# Nanobody substitutions against an Eubacteriales transporter

The target is a transporter from Eubacteriales, and the chain used here may be only one domain of it. The binder is a nanobody (VHH) of 113 residues. Each chain is numbered sequentially, not by an antibody scheme.

Target sequence: MFNLFNQSRANRRPPSGPPPNFVPTKGQGKKMNLNAAPLGGNNPATMAVDPGAIFPCVNRFVYIWPTNGPGFWAFVTFVGRRSIAGWRFGRRGFRYFGMDLRNIEEFFCN

Starting binder sequence: EVQLVESGGGVVQPGGSLRLSCVASRIDISDDDVAWYRQTPGNQRDWLATIDSGDRTEYADSVKGRFTVSRDNAKNTVYLQMNSLRPEDTALYYCRDDDDDYWGQGTLVTVSS

The predicted pose of the binder on its target:
């Protein structure tokens, strides 16, 4: 038996060029809403992270401020219900990454 | 062996200051992203500050304005200047080379009256 999902539906190739040559200032982006709605009654629906805020950034460079770590540029290729995936840019080039939406504090879609 | 060695920890009263050092051996960190973390028992390591290869810095909200990261490439060393220390800053402090995923052994900071 073999796992046909080893090459996930995203992330076949890193982007061909580097991310923007600037770093946005925290506050210029959008925050991920991780809290219950102020007046909402449905805890599961109001507690869930809404991927709709970051979905328009698919196939774009996104600067991500994690809840626990420094900000970084990524090229987002997939947005799911609970996670994103794509290519994280670092000093040594692009590396494939995945990240739970709950670990994103703020993002800036370029 | 590649090593990152933290030093400068100790006991200090609230409101005091300490300067931590992270000295690298067998690896040149002058062009690397280097970060500081801290950890209390039973908890994950919390990111505090990063200095990148262009000497740009970034800080966690909990320490912004009190802590300053800097580097001295001639000494292959990264520093964390900690001012206005509080009891909740008591922790084991680590440096990390984010590019090569190396961690130091940690240096203990205790803030108590």

All structures and binding effects described below were inferred by computation; none were measured.

The target site combines strand residues (Y63, W65, R88, R95, E105) with loop residues (V23, K26, N68, G69, P70, G71, G90, R91, R92). It has two main characters: a positively charged arginine patch and a turn around P70. In the starting model, the binder's acidic CDR1 and CDR3 faced the arginines. Its T50 and E58, in CDR2, and framework W47 sat against P70, while E58 also hydrogen-bonded to the backbone of G71. The backbones of framework R45 and W47 hydrogen-bonded to N68.

## 1. D31->K + D32->W + D100->L

This mutant changed three acidic residues that faced the target's arginines. D31 in CDR1 made a backbone hydrogen bond to R91, D32 beside it formed salt bridges with R91 and R92, and D100 in CDR3 formed one with R92.

The mutant was predicted to bind much more weakly, so the parent sequence was kept. The model gave no reliable placement for the new side chains. Lost negative charge, plus a lysine near arginines, probably contributed, but the three effects cannot be separated.

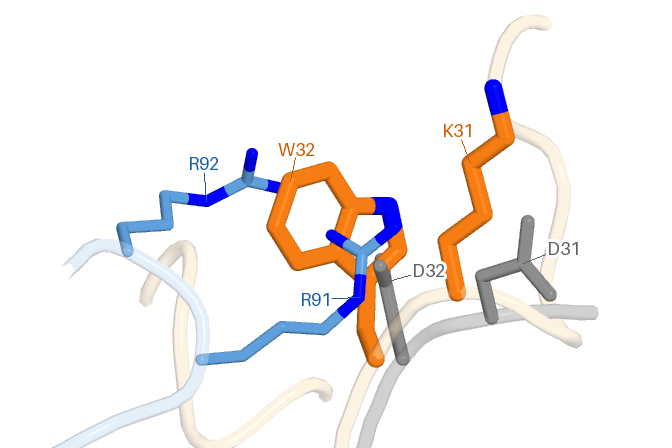
Close-up of D31->K and D32->W laid onto the earlier design's pose, with old side chains gray, new ones orange, and target residues R91 and R92 blue. Only one of the repeated predictions is pictured each time, with dashes for its possible hydrogen bonds; the text follows the consensus of the predictions, so the two can differ.

## 2. D32->W

Here the CDR1 substitution D32->W was made alone, replacing the aspartate that bridged to the target's R91 and R92.

It was predicted to boost binding, and the mutant became the parent sequence. W32 packed on R91, while the binder's D97 and D99 gained salt bridges with the same arginine. A likely reason is that a broad aromatic ring can cover an arginine side chain while nearby aspartates supply the charge. The trouble in the triple mutant therefore probably lay with D31->K, D100->L or the combination.

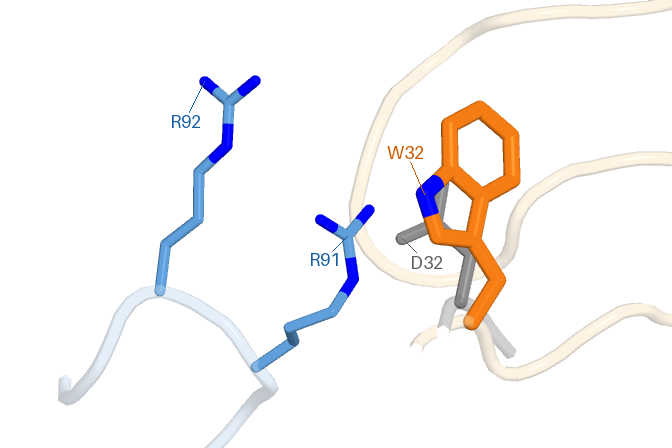
Close-up of D32->W beside target residues R91 and R92.

## 3. D31->F + D97->Y + D100->T

In the parent sequence, D31 touched the target's R91 only lightly. The two CDR3 residues did more: D97 formed a salt bridge with R91, and D100 formed salt bridges with R91 and R92.

Together the substitutions were predicted to be severely damaging, and the parent sequence stayed. No trustworthy pose emerged. Two acidic partners of the arginines had gone, which may explain the drop, though F31 could also have played a part.

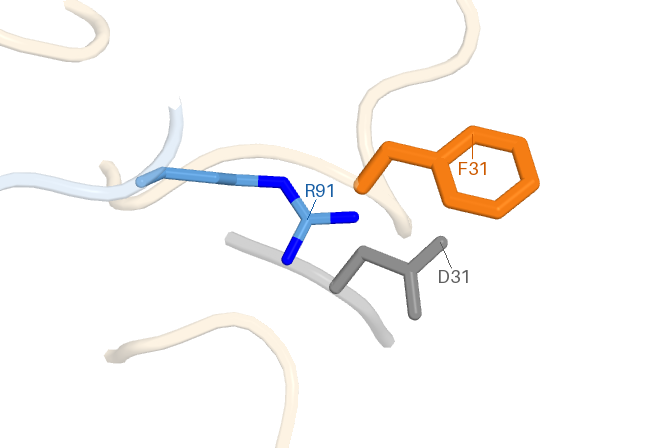
Close-up of D31->F beside target residue R91.

## 4. D98->I

D98, in the middle of CDR3, made only slight contact with the target's P70. The substitution exchanged its charge for a greasy, branched side chain.

This mutant was predicted to bind more tightly and was carried forward as the parent sequence. I98 still made only light contact, now with both P70 and R88. A nonpolar residue may suit the neighborhood of a proline better than a charged one, but the contacts explain little of the gain.

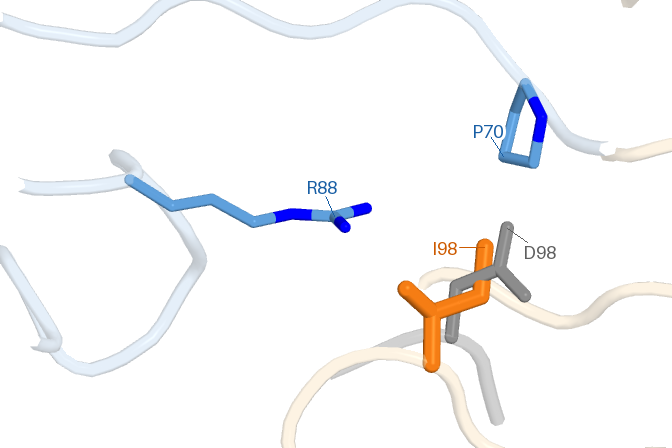
Close-up of D98->I beside target residues P70 and R88.

## 5. W32->F + D100->S

W32 packed on the target's R91. D100 formed salt bridges with R91, R92 and R95 and also packed on R92.

The pair was predicted to be tolerated, with binding about the same, and the parent sequence was retained. F32 kept the packing on R91, as another aromatic ring could. S100 had no steady contact, and D99 lost its packing on R91, yet I98 now packed on P70. That new contact may have offset the losses.

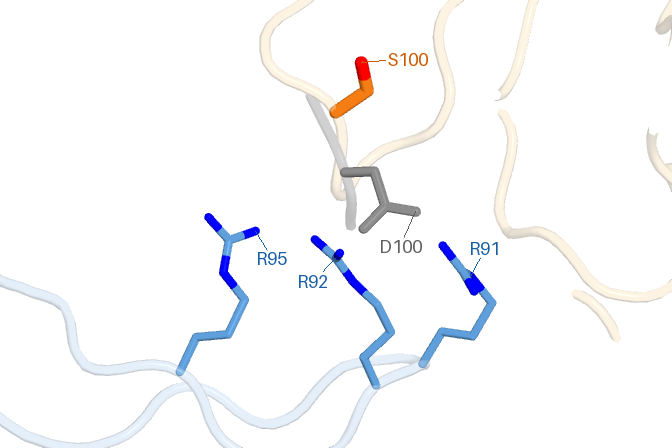
Close-up of D100->S beside target residues R91, R92 and R95.

## 6. W32->Q + E58->V + D100->Y

This mutant altered all three CDRs. W32 packed on R91; E58 packed on P70 and hydrogen-bonded through its side chain to the backbone of G71; D100 bridged to R91, R92 and R95.

Binding was predicted to diminish greatly, leaving the parent sequence in place. The model could not position the mutant dependably. Valine cannot make E58's side-chain hydrogen bond, which is one plausible cause, but the aromatic ring at 32 and the charge at 100 vanished at the same time.

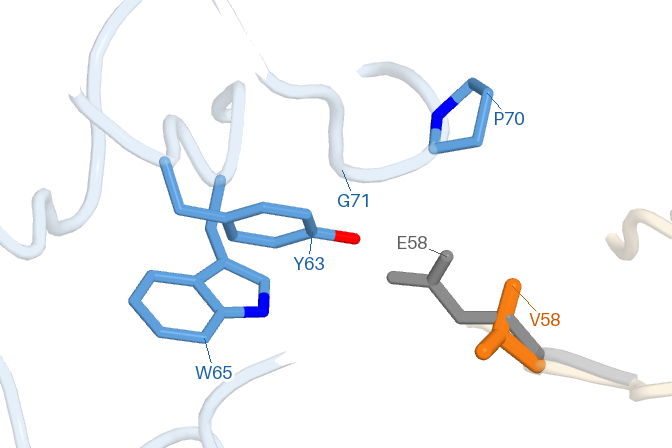
Close-up of E58->V laid onto the earlier design's pose, with target residues Y63, W65, P70 and G71.

## 7. D31->S + D97->Y + D99->K

D31 lightly touched R91, and D97 formed a salt bridge with it. D99 was far busier: it packed on G90 and R91, bridged to R91, hydrogen-bonded through its side chain to R91's backbone, and made a backbone hydrogen bond to R95.

The mutant was predicted to bind much more weakly, and the parent sequence was unchanged. Its interface could not be modelled with confidence. Lysine at 99 would place positive charge among arginines, a likely source of repulsion, although the other two substitutions may share the blame.

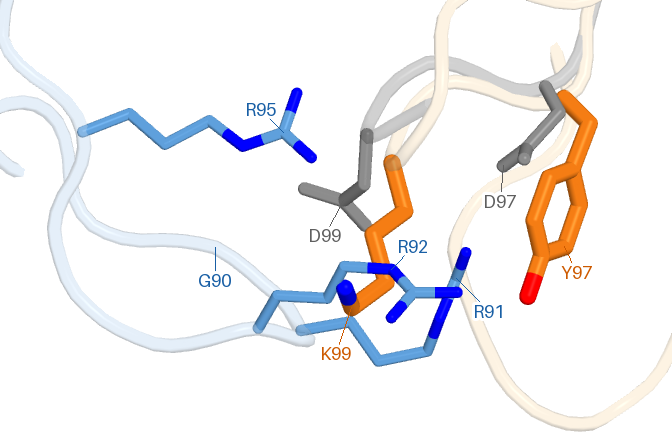
Close-up of D97->Y and D99->K laid onto the earlier design's pose, with target residues G90, R91, R92 and R95.

## 8. W32->F + T50->S

W32 packed on the target's R91, and T50 in CDR2 packed on P70. Both substitutions gave smaller side chains of similar character.

Together they were predicted to be advantageous, and this mutant became the parent sequence. F32 still packed on R91, while S50 only grazed P70. W47 gained packing on N68, and D97 lost its salt bridge with R91. Less bulk at 50 may have let W47 settle closer, but this mutant alone could not say which substitution helped.

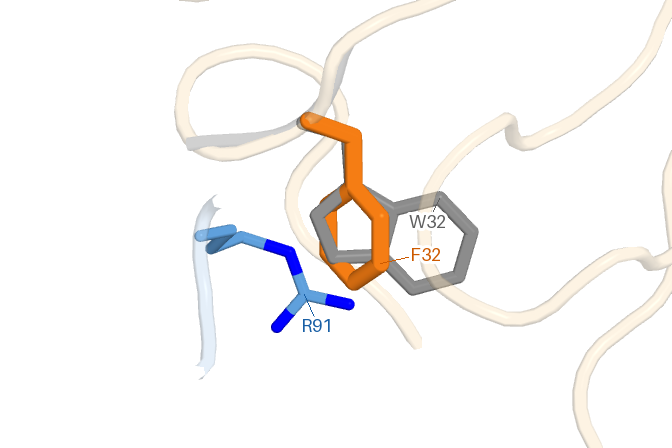
Close-up of W32->F beside target residue R91.

## 9. D97->Y + I98->K

Both CDR3 residues made light contacts in the parent sequence: D97 with R91, and I98 with P70 and R88.

The double mutant was predicted to be severely damaging and was not carried forward. The predicted pose was too uncertain to read contacts from. Swapping an acid for a neutral residue and adding a lysine both work against an arginine-rich surface, which may account for the loss.

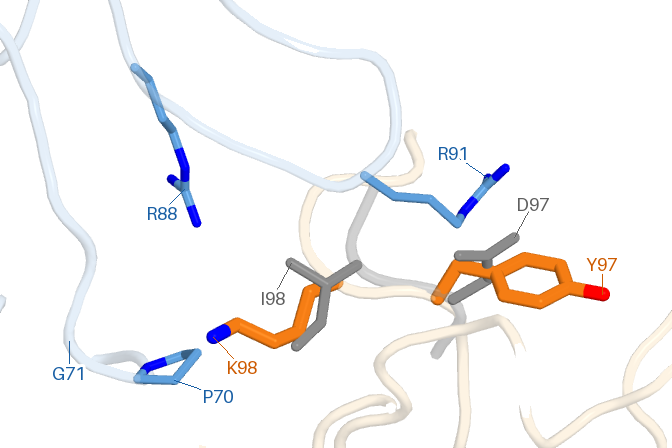
Close-up of D97->Y and I98->K laid onto the earlier design's pose, with target residues P70, G71, R88 and R91.

## 10. E58->F + D97->Q

E58 packed on P70 and hydrogen-bonded to the backbone of G71, whereas D97 only brushed R91.

Much weaker binding was predicted for this mutant, so the parent sequence remained. Again, no dependable arrangement was found. Phenylalanine offers bulk near P70 but cannot replace glutamate's hydrogen bond, a probable weakness; the contribution of D97->Q is unknown.

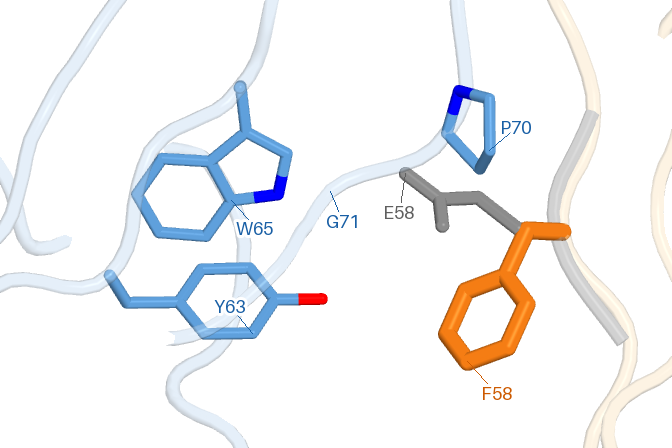
Close-up of E58->F laid onto the earlier design's pose, with target residues Y63, W65, P70 and G71.

## 11. E58->T

This substitution tested position 58 alone, replacing the glutamate that packed on P70 and hydrogen-bonded to G71's backbone.

It was predicted to diminish binding greatly, and the parent sequence was kept. T58 touched P70 only slightly and lost the bond to G71. W47 also lost its packing on N68, while D97 regained a salt bridge with R91. Threonine is probably too short to do glutamate's work here.

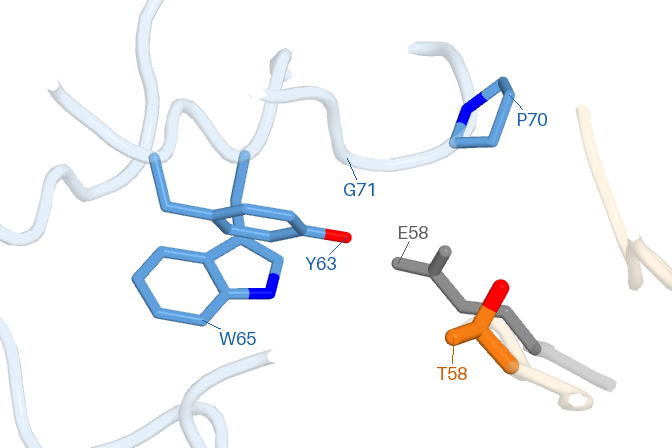
Close-up of E58->T beside target residues Y63, W65, P70 and G71.

## 12. F32->W

The substitution restored tryptophan at position 32, where F32 packed on the target's R91.

Binding was predicted to be about the same, and the parent sequence stayed. W32 also packed on R91. D97 regained its salt bridge there and I98 packed on P70, but W47 lost its packing on N68. Either aromatic ring seems to serve, which suggests that T50->S accounted for the earlier gain of the W32->F + T50->S mutant.

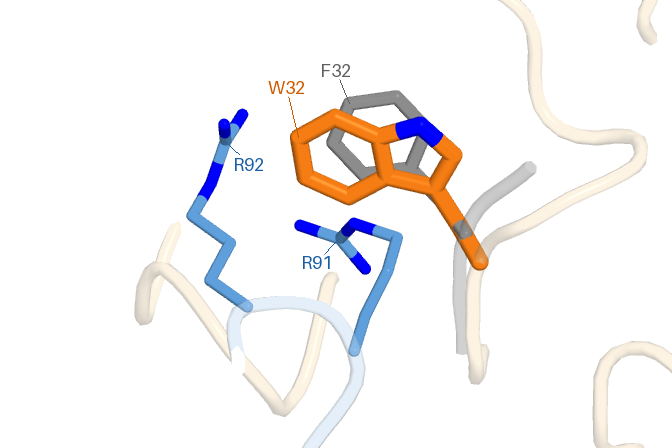
Close-up of F32->W beside target residues R91 and R92.

## 13. S50->V + E58->D + D97->R

S50 grazed P70, E58 packed on it and hydrogen-bonded to G71's backbone, and D97 lightly touched R91.

The triple mutant was predicted to bind much more weakly, so it was set aside. No contacts could be assigned confidently. Arginine at 97 would face like charge on the target, a likely problem, but the shorter acid at 58 and the bulkier residue at 50 may also have hurt.

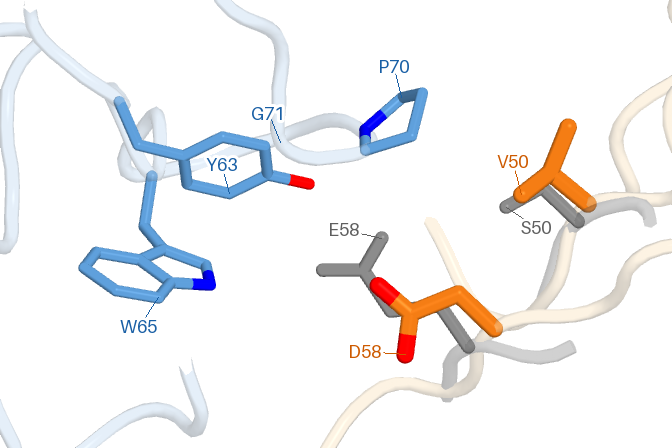
Close-up of S50->V and E58->D beside target residues Y63, W65, P70 and G71.

## 14. F32->W + D52->F + D97->E

F32 packed on R91, D97 touched it lightly, and D52 in CDR2 had no steady contact with the target.

This combination was predicted to boost binding and became the parent sequence. F52 packed on P70, as did I98, while R56 and E58 gained hydrogen bonds to Y63. E58 lost its packing on P70, W32 made only light contact with R91 and R92, and E97 had no steady contact. Since F32->W alone had been neutral, the new nonpolar contact from F52 is a plausible contributor, though D97->E was never separated from it.

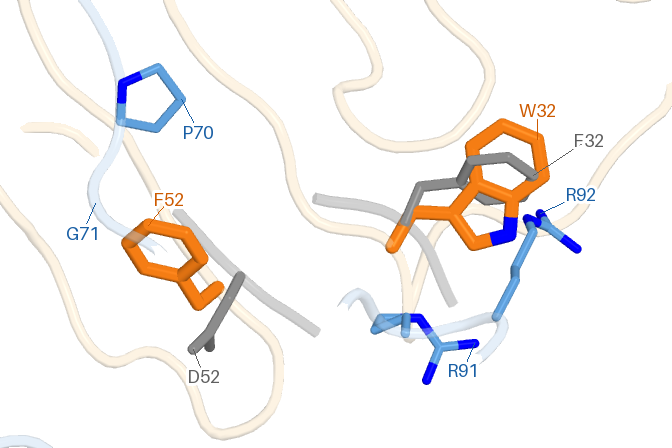
Close-up of F32->W and D52->F beside target residues P70, G71, R91 and R92.

## 15. S50->L

S50 lay lightly against P70, and the substitution put a larger, greasy side chain there.

It was predicted to be severely damaging, and the parent sequence was retained. L50 did pack on P70, but F52 and I98 lost their packing on that proline, and R56 lost its hydrogen bond to Y63. The larger side chain probably crowded out its neighbors.

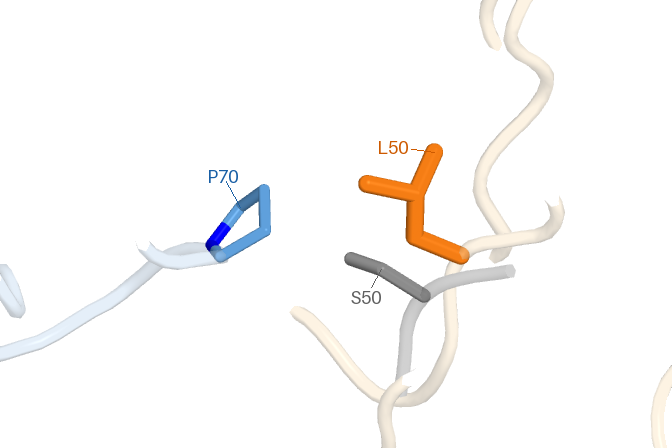
Close-up of S50->L beside target residue P70.

## 16. D31->Y + S53->R

D31 made a backbone hydrogen bond to R91, while S53 in CDR2 had no steady contact with the target.

The pair was predicted to be tolerated, leaving binding about the same, so the parent sequence was not replaced. Y31 touched R91 lightly and R53 remained without steady contact. With so little contact from either side chain, a small effect is unsurprising.

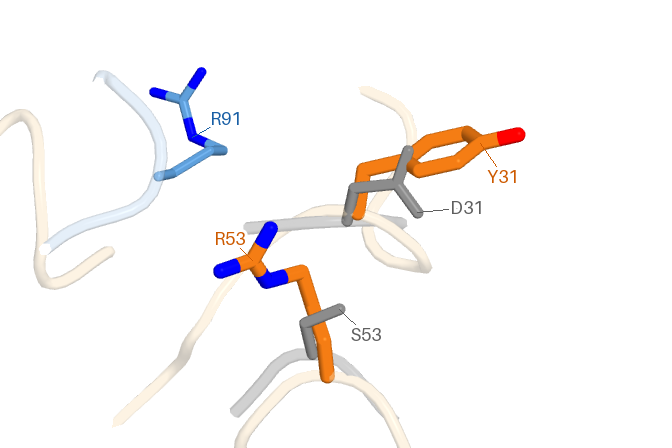
Close-up of D31->Y and S53->R beside target residue R91.

## Resulting sequence

The best design was the F32->W + D52->F + D97->E mutant. Relative to the starting sequence it carried D32->W, T50->S, D52->F, D97->E and D98->I, and it was predicted to bind far more tightly.

Final binder sequence: EVQLVESGGGVVQPGGSLRLSCVASRIDISDWDVAWYRQTPGNQRDWLASIFSGDRTEYADSVKGRFTVSRDNAKNTVYLQMNSLRPEDTALYYCREIDDDYWGQGTLVTVSS

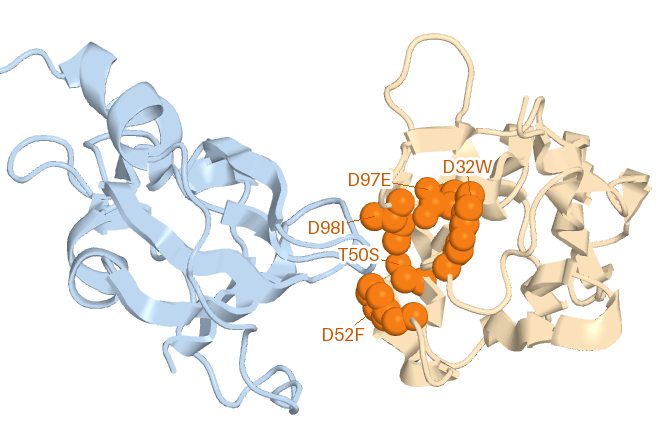
The whole final complex, with the target pale blue, the binder pale orange, and side chains that differ from the start shown as orange spheres.

## What this target wants from a binder

The predictions favored a nanobody that covers P70 with compact nonpolar packing and meets the arginine patch with aromatic and acidic residues. At position 32, tryptophan and phenylalanine performed alike; glutamine appeared only in a failed combination. Position 50 favored a small serine, since leucine alone was severely damaging. F52 and I98 supplied packing on P70, although the benefit of F52 was seen only alongside other substitutions.

E58 was the clearest residue to keep. Threonine alone was predicted to cost much binding, and valine, phenylalanine and aspartate all appeared in failed combinations. Its side chain reached G71's backbone and, in the final model, Y63. The backbone contacts of R45 and W47 with N68 were also part of the final interface, but neither residue was varied.

In CDR3, D99 had the richest contacts with the arginine patch and is sensibly kept, though its only substitution, to lysine, came with others. D100 bridged to R92, yet serine was tolerated there alongside W32->F, so its acid may be helpful rather than essential. At 97, glutamate fitted a successful combination, whereas tyrosine, glutamine and arginine occurred only in failed ones. Position 31 remains uncertain, as tyrosine was tolerated with S53->R.

The predictions advise against adding positive charge beside the arginines, bulk at 50, or any replacement of E58 tried here. The charge warning rests on combined substitutions and does not extend to every position: R56 hydrogen-bonded to Y63 in the final model, and R53 was tolerated away from steady contact.